A tryptophan, flanked by leucine and methionine side chains, marks a largely nonpolar site on a sulfurtransferase from Chlorobiaceae. The binder is a three-helix miniprotein of 71 residues. Every structure and every effect on binding described here is predicted by computation, with nothing measured.

Target: MFGNLFSGAGALEATAAMIERTWPLPTVTARELSAMLLKKTPVMLFDVRTREEYERSHIAEAELLEPGTGPDEFMRDYGGRVRGVTLVFYCSVGQRSSEMLARIRDRCLASGAVECYNLRGGIFRWYNEGFPVFDTKGETPDIHGYNALWGMMIEKRKKK

Starting binder: QKLSREKIQEFLKLFKYMPPEEQKEYVRLLKELYKKRKKSGDELSEDDEEEIEAMLEALEKEVEKREREAQ

Predicted starting complex, target first:
């Protein structure tokens, strides 16, 4: 009995591998990000999705960053805050956040960032591994699937 | 109404960088996942199924195109 080969987790792993081949940028796992947040490591966490996706649920402490944000705009708004800080970017599966990182990483490093990481597998993997997501009311089992195809990669939590 | 064409086109952009052999396996994996989700009777609406099938068709066409180019 082969378990996860044709699961949401398996499809998400294949998607993450494709993204890493396309944008070979530094990554952290969900476990590593969770550890950073628990240790209160100086981390800026960016949710590179739409407001609708963010409001459905997001990782704690994440700041919404619209995917279309240009590098000049990002550095104007955040560049003064990156010195000595680790930046972590995520979206649903890692594509939009990888595109963002490709545009801004070198400038962040030049401004004193410790490093800029993509969350491998995005919020979908974070969610699938059981880590908490939040809306304005608190922790929630809910998550936005982006589209119906990618949404199949989410291991939905059962509602009571 | 119509599916999110912009999201399909963004995904196809990424998919094209994948080697043809891996594209084929990726599509097969997604199709098997879809069959599993339909069989379980889970939360797939008719609109969800229509969107998934359209996206899978687009991916299959890209695989066929790449196989022709690899000949």
């Amino acid at each position: 009995m082969f378990g996860n080969l044709f699961s949401g987790a398996g499809a998400l792993e294949a998607t993450a591998a494709m993204i890493e081949r396309t944008w070979p940028l530094p990554t952290v796992t969900a476990r590593e990000l969770s550890a950073m947040l628990l240790k209160k490591t100086p981390v800026m966490l960016f949710d590179v999705r739409t407001r609708e996706e963010y409001e459905r649920s997001h990782i704690a402490e994440a700041e919404l960053l619209e995917p279309g944000t240009g590098p000049d705009e990002f550095m104007r708004d955040y560049g003064g805050r990156v010195r000595g800080v680790t930046l972590v970017f995520y979206c649903s599966v890692g594509q939009r956040s990888s595109e963002m990182l490709a545009r801004i990483r070198d400038r962040c490093l030049a401004s004193g960032a410790v490093e800029c990481y993509n969350l491998r597998g995005g919020i979908f993997r974070w969610y699938n591994e059981g880590f908490p997501v939040f809306d304005t009311k608190g922790e929630t089992p809910d998550i936005h699937g982006y589209n119906a195809l990618w949404g199949m990669m989410i291991e939905k939590r059962k509602k009571k | 109404q119509k599916l999110s064409r912009e999201k399909i086109q963004e995904f196809l952009k990424l998919f094209k960088y994948m080697p043809p052999e891996e594209q084929k396996e990726y599509v097969r994996l997604l199709k098997e996942l879809y069959k599993k989700r339909k069989k379980s009777g889970d939360e797939l609406s008719e609109d969800d199924e229509e969107e998934i099938e359209a996206m899978l068709e687009a991916l299959e066409k890209e695989v066929e195109k790449r196989e022709r180019e690899a000949q």

Each step mutates the parent, meaning the best binder so far, and only improvements are carried forward.

## Step 1: Position 17

What does Y to N at position 17 do? Predicted affinity rises, and N17 is kept. In helix 1, the tyrosine rested against target T22, which the asparagine only grazes. A small polar residue may suit this spot better than a ring, though the contacts alone do not explain the gain.

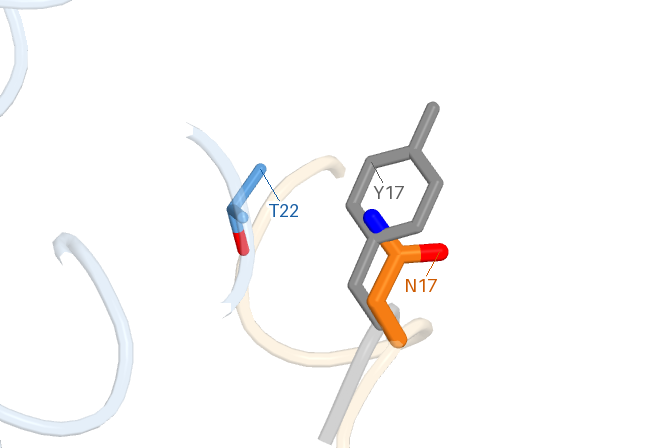
Y to N at position 17 beside target T22, with the old side chain gray, the new one orange and target residues blue. Throughout, dashed lines are the polar contacts of just the one model drawn; the description keeps to bonds found in a majority of the models.

## Step 2: Position 18

How does M to L at position 18 fare? Predicted affinity is about the same, so the parent stays. Either loop residue lies against the target's own M18, suggesting that both nonpolar shapes serve.

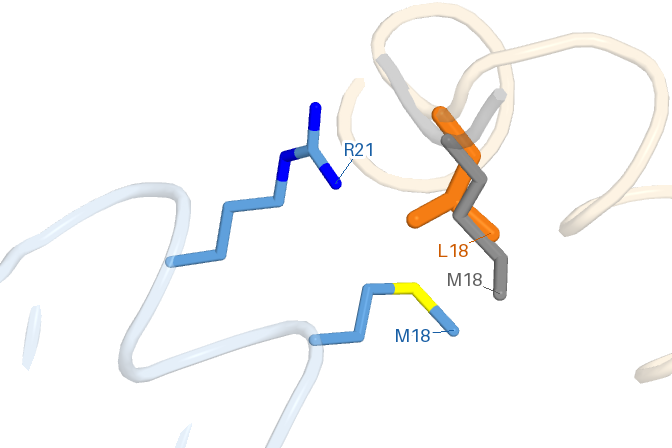
M to L at position 18, with target M18 and R21.

## Step 3: Positions 18 and 29

What if M to L at position 18 comes with L to I at position 29? The pair is no better a predicted binder. Residue 18 keeps its contact. In helix 2, I29 retains target A11 and trades G10 for L5 and F6, while binder K36 also reaches F6, all without evident benefit.

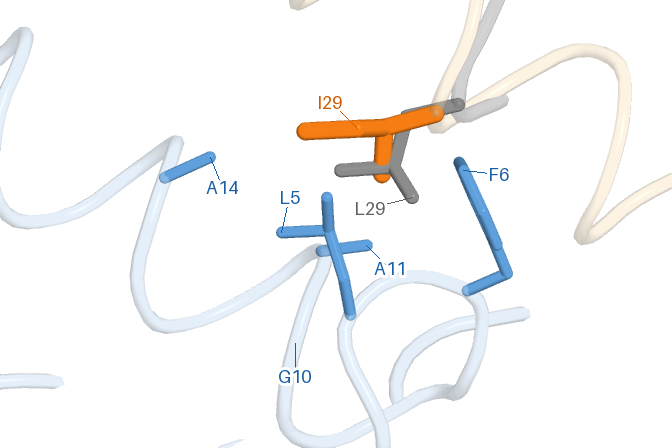
L to I at position 29, with target L5, F6, G10, A11 and A14.

## Step 4: Position 43

Does E to Q at position 43 matter? Predicted affinity holds steady. This loop glutamate only brushed target K156, and glutamine has no lasting contact, so the charge probably contributes little.

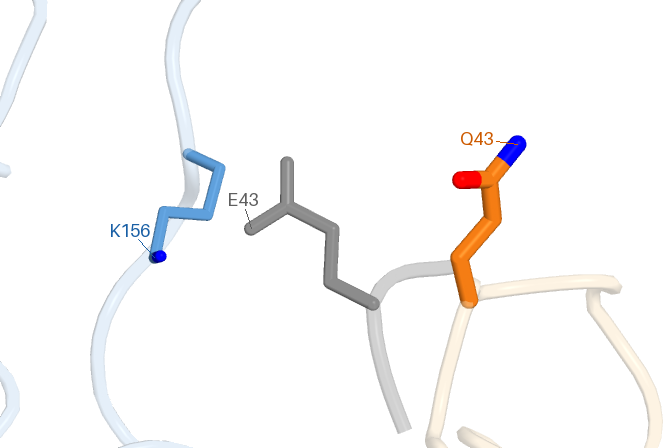
E to Q at position 43, with target K156.

## Step 5: Positions 48 and 55

What follows from D to Y at position 48 and M to Y at position 55? The design is a poorer predicted binder. Both helix 3 positions keep their target partners, A148 for residue 48 and N147 and L149 for residue 55. Y55 even adds a hydrogen bond to N147, so the contacts leave the decline unexplained. One or both rings may be too bulky.

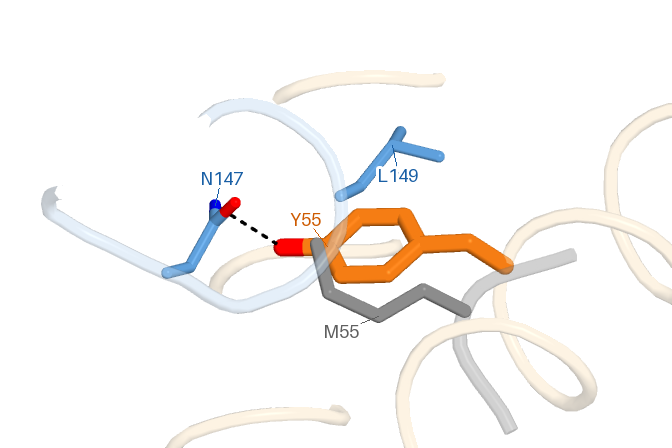
M to Y at position 55, with target N147 and L149.

## Step 6: Positions 11 and 14

How about F to L at position 11 with L to M at position 14? Predicted affinity rises, and both mutations enter the parent. F11 pressed on target M18 and W150, which L11 only skims. M14 gives up target I19 and T22 but reaches W150, and binder N17 gains a hydrogen bond to T22. Flexible methionine may use room vacated by the ring, though neither mutation can be credited alone.

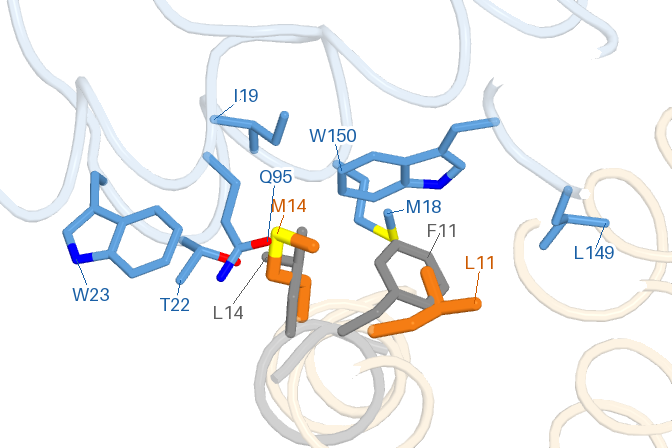
F to L at position 11 and L to M at position 14, with target M18, W23, Q95 and W150.

## Step 7: Positions 14 and 17

What happens with M to L at position 14 and N to Y at position 17? Predicted affinity falls. L14 exchanges target W150 for I19, and Y17 leans on target T22 without the hydrogen bond. Both are starting residues, so this agrees with steps 1 and 6 without separating their effects.

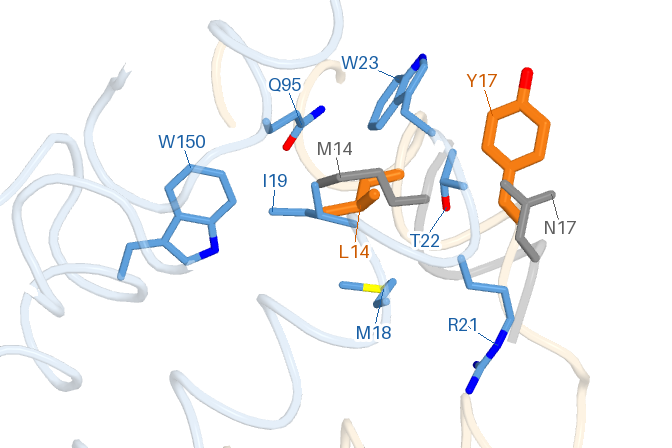
M to L at position 14 and N to Y at position 17, with target I19, T22 and W150.

## Step 8: Positions 14 and 34

And M to Q at position 14 with Y to L at position 34? This is a poorer predicted binder. Q14 hydrogen-bonds to target T22 but loses W150, while residue 34 still meets target M152. Placing an amide among nonpolar side chains may be costly, although the smaller L34 could also be responsible.

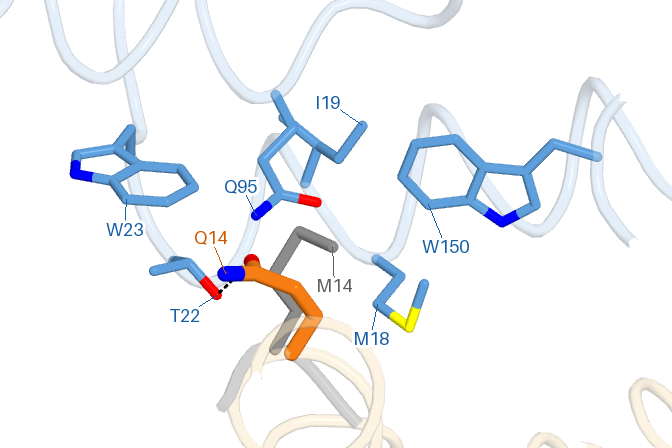
M to Q at position 14, with target M18, T22, W23, Q95 and W150.

## Step 9: Positions 10 and 33

What comes of E to Q at position 10 and L to E at position 33? Predicted affinity hardly moves. Q10 loses the hydrogen bond to target Y146, and E33 keeps target M152 while letting go of S7, G8 and M153. The contacts do not show why these losses are tolerated.

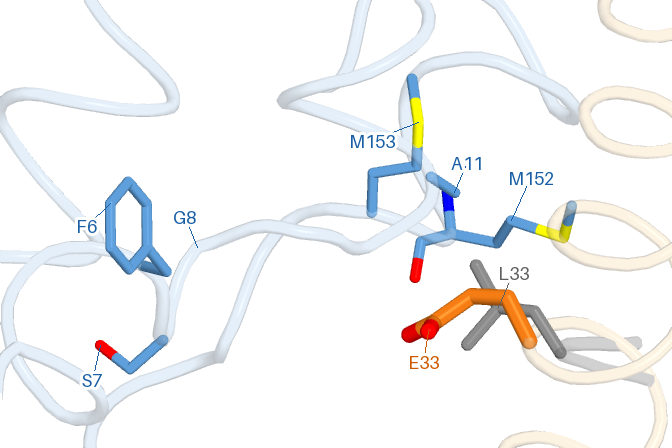
L to E at position 33, with target S7, G8, M152 and M153.

## Step 10: Positions 19 and 48

Where do P to I at position 19 and D to E at position 48 lead? Predicted affinity falls. The loop proline sat against target R21, whereas isoleucine finds no stable partner. E48 still touches target A148. Binder F15 also loses target M18, and binder N17 its hydrogen bond to T22, hinting that rigid proline helps position the end of helix 1.

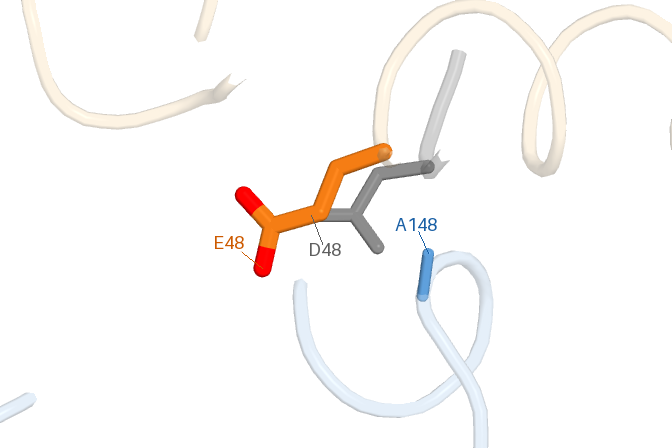
D to E at position 48, with target A148.

## Step 11: Position 18

How does M to L at position 18 behave in the current parent? It leaves predicted affinity level. Leucine again covers target M18, and a new backbone hydrogen bond between binder E10 and target Q95 brings no clear advantage.

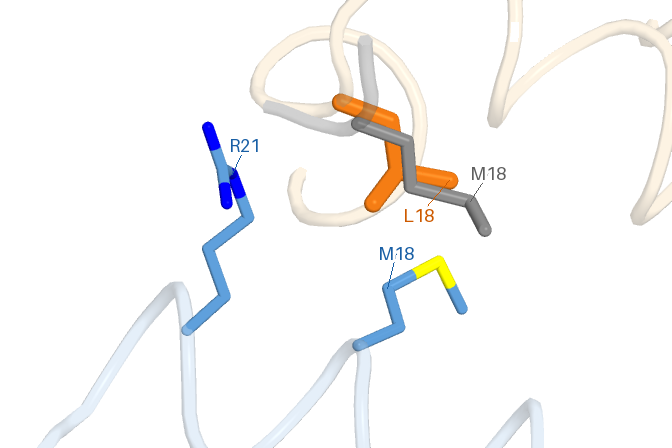
M to L at position 18, near target M18 and R21.

## Step 12: Positions 29 and 52

What about L to F at position 29 with I to L at position 52? The result is a poorer predicted binder. F29 adds target A11 and A14 to its contact with L5, and L52 keeps target A148, L149 and M152. However, binder R37 loses its salt bridge to target E155, and binder L56 leaves L149. The larger ring or the altered branching may shift how the helices sit.

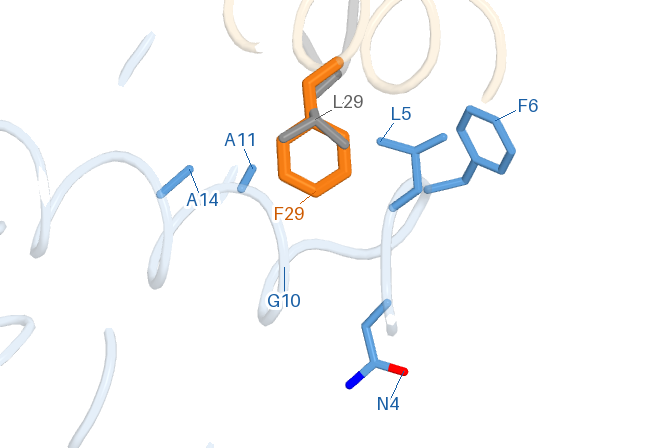
L to F at position 29, with target L5, A11 and A14.

## Step 13: Positions 7 and 29

What do K to N at position 7 and L to I at position 29 bring? They make a better predicted binder, which becomes the parent. N7 gives up lysine's hydrogen bond to the backbone of target Y146. I29 extends from target L5 to F6 and A11, and binder K36 now lies against F6 and hydrogen-bonds to its backbone. A closer fit around F6 may help, but I29 brought no gain in step 3, so N7 or the changed parent may matter too.

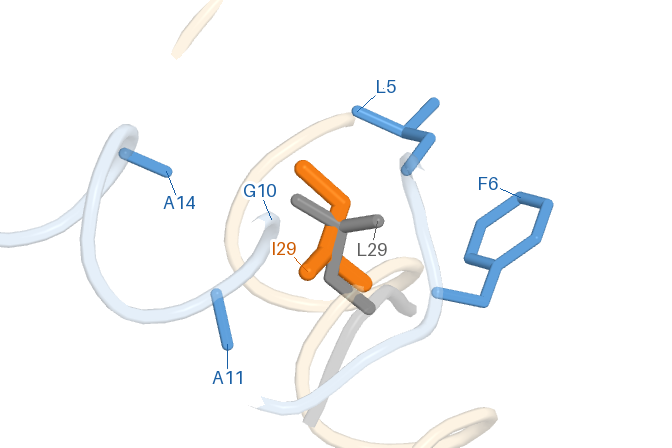
L to I at position 29, with target L5, F6 and A11.

## Step 14: Position 18

With those in place, what does M to L at position 18 do? Predicted affinity is essentially unchanged. The contact with target M18 persists. Binder E10 gains hydrogen bonds while L11, M14 and N17 shed some packing, changes that may offset each other.

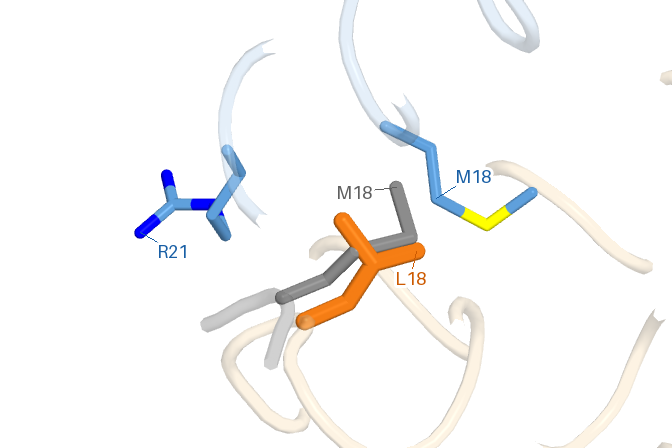
M to L at position 18, beside target M18 and R21.

## Step 15: Positions 18 and 37

How does M to L at position 18 combine with R to K at position 37? The design is a comparable predicted binder. L18 keeps its contact. R37 formed hydrogen bonds to the backbone of target M152 and I154 and a salt bridge with E155. Lysine retains only the packing on M152, suggesting that those polar links add little net benefit.

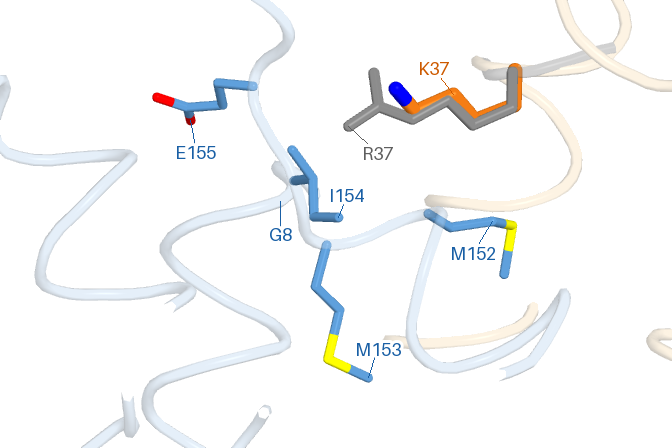
R to K at position 37, with target M152, I154 and E155.

## Step 16: Positions 18 and 20

What if M to L at position 18 is paired with P to A at position 20? Predicted affinity neither rises nor falls appreciably. L18 still meets target M18, and residue 20, at the start of helix 2, makes no lasting target contact in either form.

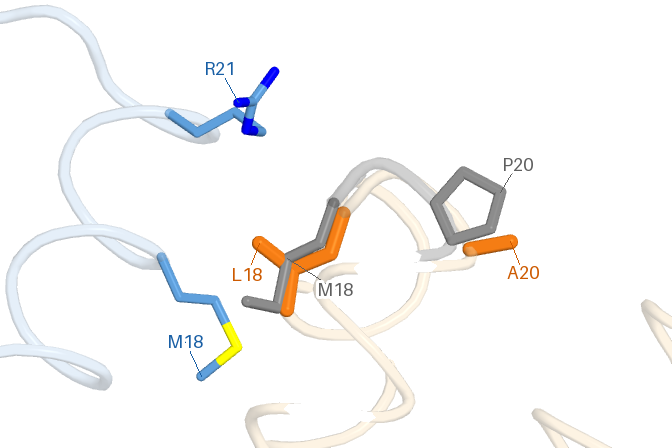
M to L at position 18 and P to A at position 20, with target M18 and R21.

## Step 17: Positions 17 and 19

What results from N to W at position 17 and P to E at position 19? Predicted affinity falls. W17 loses the hydrogen bond to target T22 and the contact with R21. E19 also parts from R21, despite their opposite charges. Either mutation could be the cause, as earlier declines involved a ring at 17 or the loss of P19.

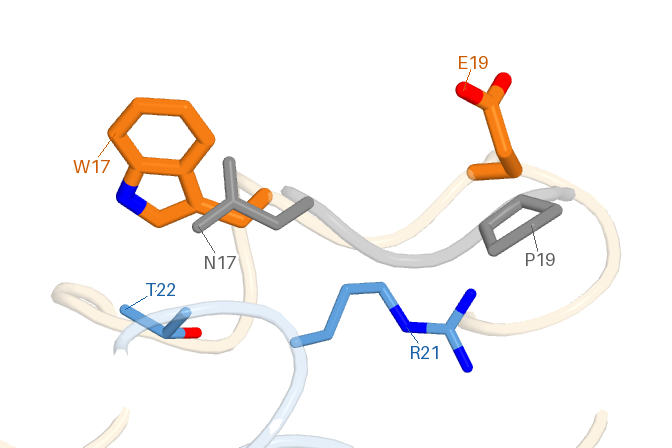
N to W at position 17 and P to E at position 19, with target R21 and T22.

## Step 18: Positions 18 and 25

How do M to L at position 18 and E to L at position 25 fare? Predicted affinity stays about where it was. L18 preserves its usual contact. E25 only grazed target L5, and leucine there finds no steady partner, so the added nonpolar surface probably goes unused.

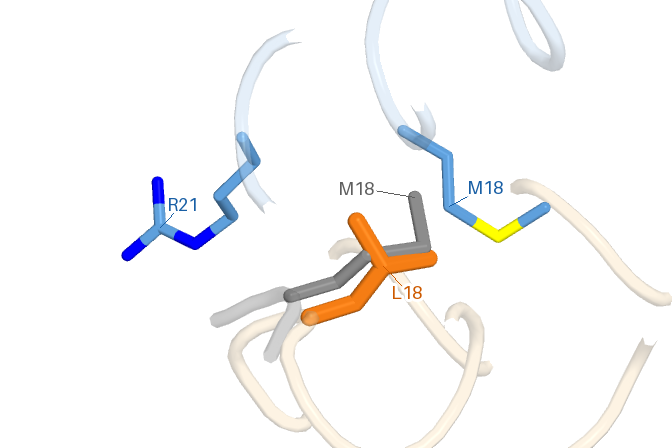
M to L at position 18, alongside target M18 and R21.

## Step 19: Position 37

What does R to K at position 37 do alone? It gives a similar predicted binder, and the parent stands. Lysine again keeps target M152 while dropping the hydrogen bonds and salt bridge. Competition from water may limit what such polar links are worth.

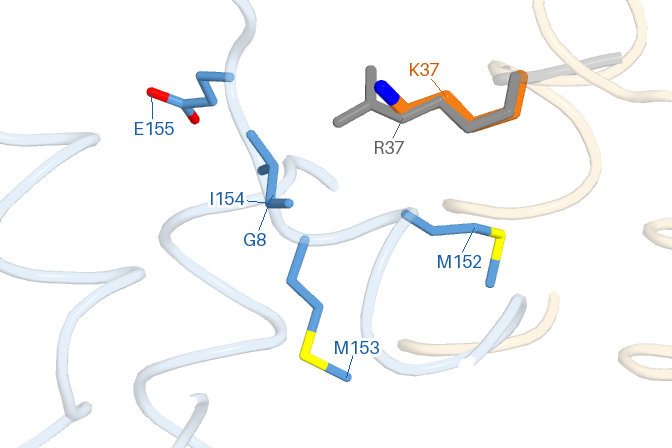
R to K at position 37, near target M152, I154 and E155.

## What the target wants

The best design comes from step 13 and is a far better predicted binder than the start. It carries K to N at position 7, F to L at position 11, L to M at position 14, Y to N at position 17 and L to I at position 29.

Its sequence: QKLSRENIQELLKMFKNMPPEEQKEYVRILKELYKKRKKSGDELSEDDEEEIEAMLEALEKEVEKREREAQ

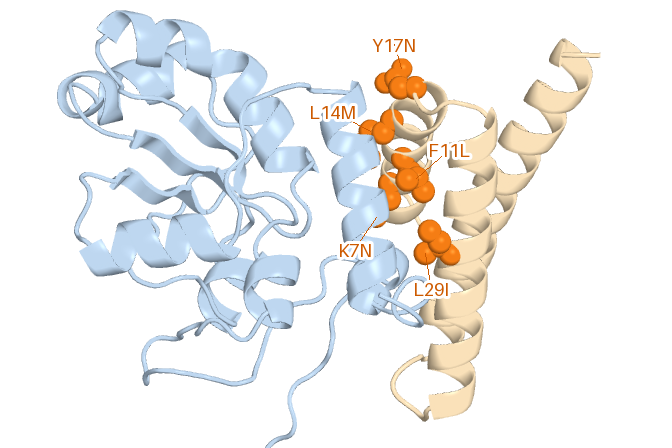
The final complex, with the target pale blue, the binder pale orange and side chains that differ from the start as orange spheres.

The predictions favor a nonpolar face of mostly medium-sized side chains. Binder L11 meets target M18 and W150, while flexible M14 fits among target M18, I19, T22, W23 and Q95. Branched I29 covers target L5, F6 and A11. These three residues arrived in paired mutations, so their individual shares are uncertain. Binder L30, L33, Y34, I52 and M55 cover the target's L149 and M152 patch, although position 33 tolerates glutamate in one pairing.

Around target R21 and T22, the predictions favor a small hydrogen-bonding residue at binder position 17 and, less certainly, proline at 19. Binder E22 forms a salt bridge with R21, and binder Y26 hydrogen-bonds to target T15, but neither is tested by mutation. Positions 18 and 37 accept conservative replacements, and 20, 25 and 43 appear permissive.

The predictions argue against aromatic rings at 17 and, on the evidence of paired mutations only, against rings at 29, 48 or 55, glutamine at 14 and the removal of P19.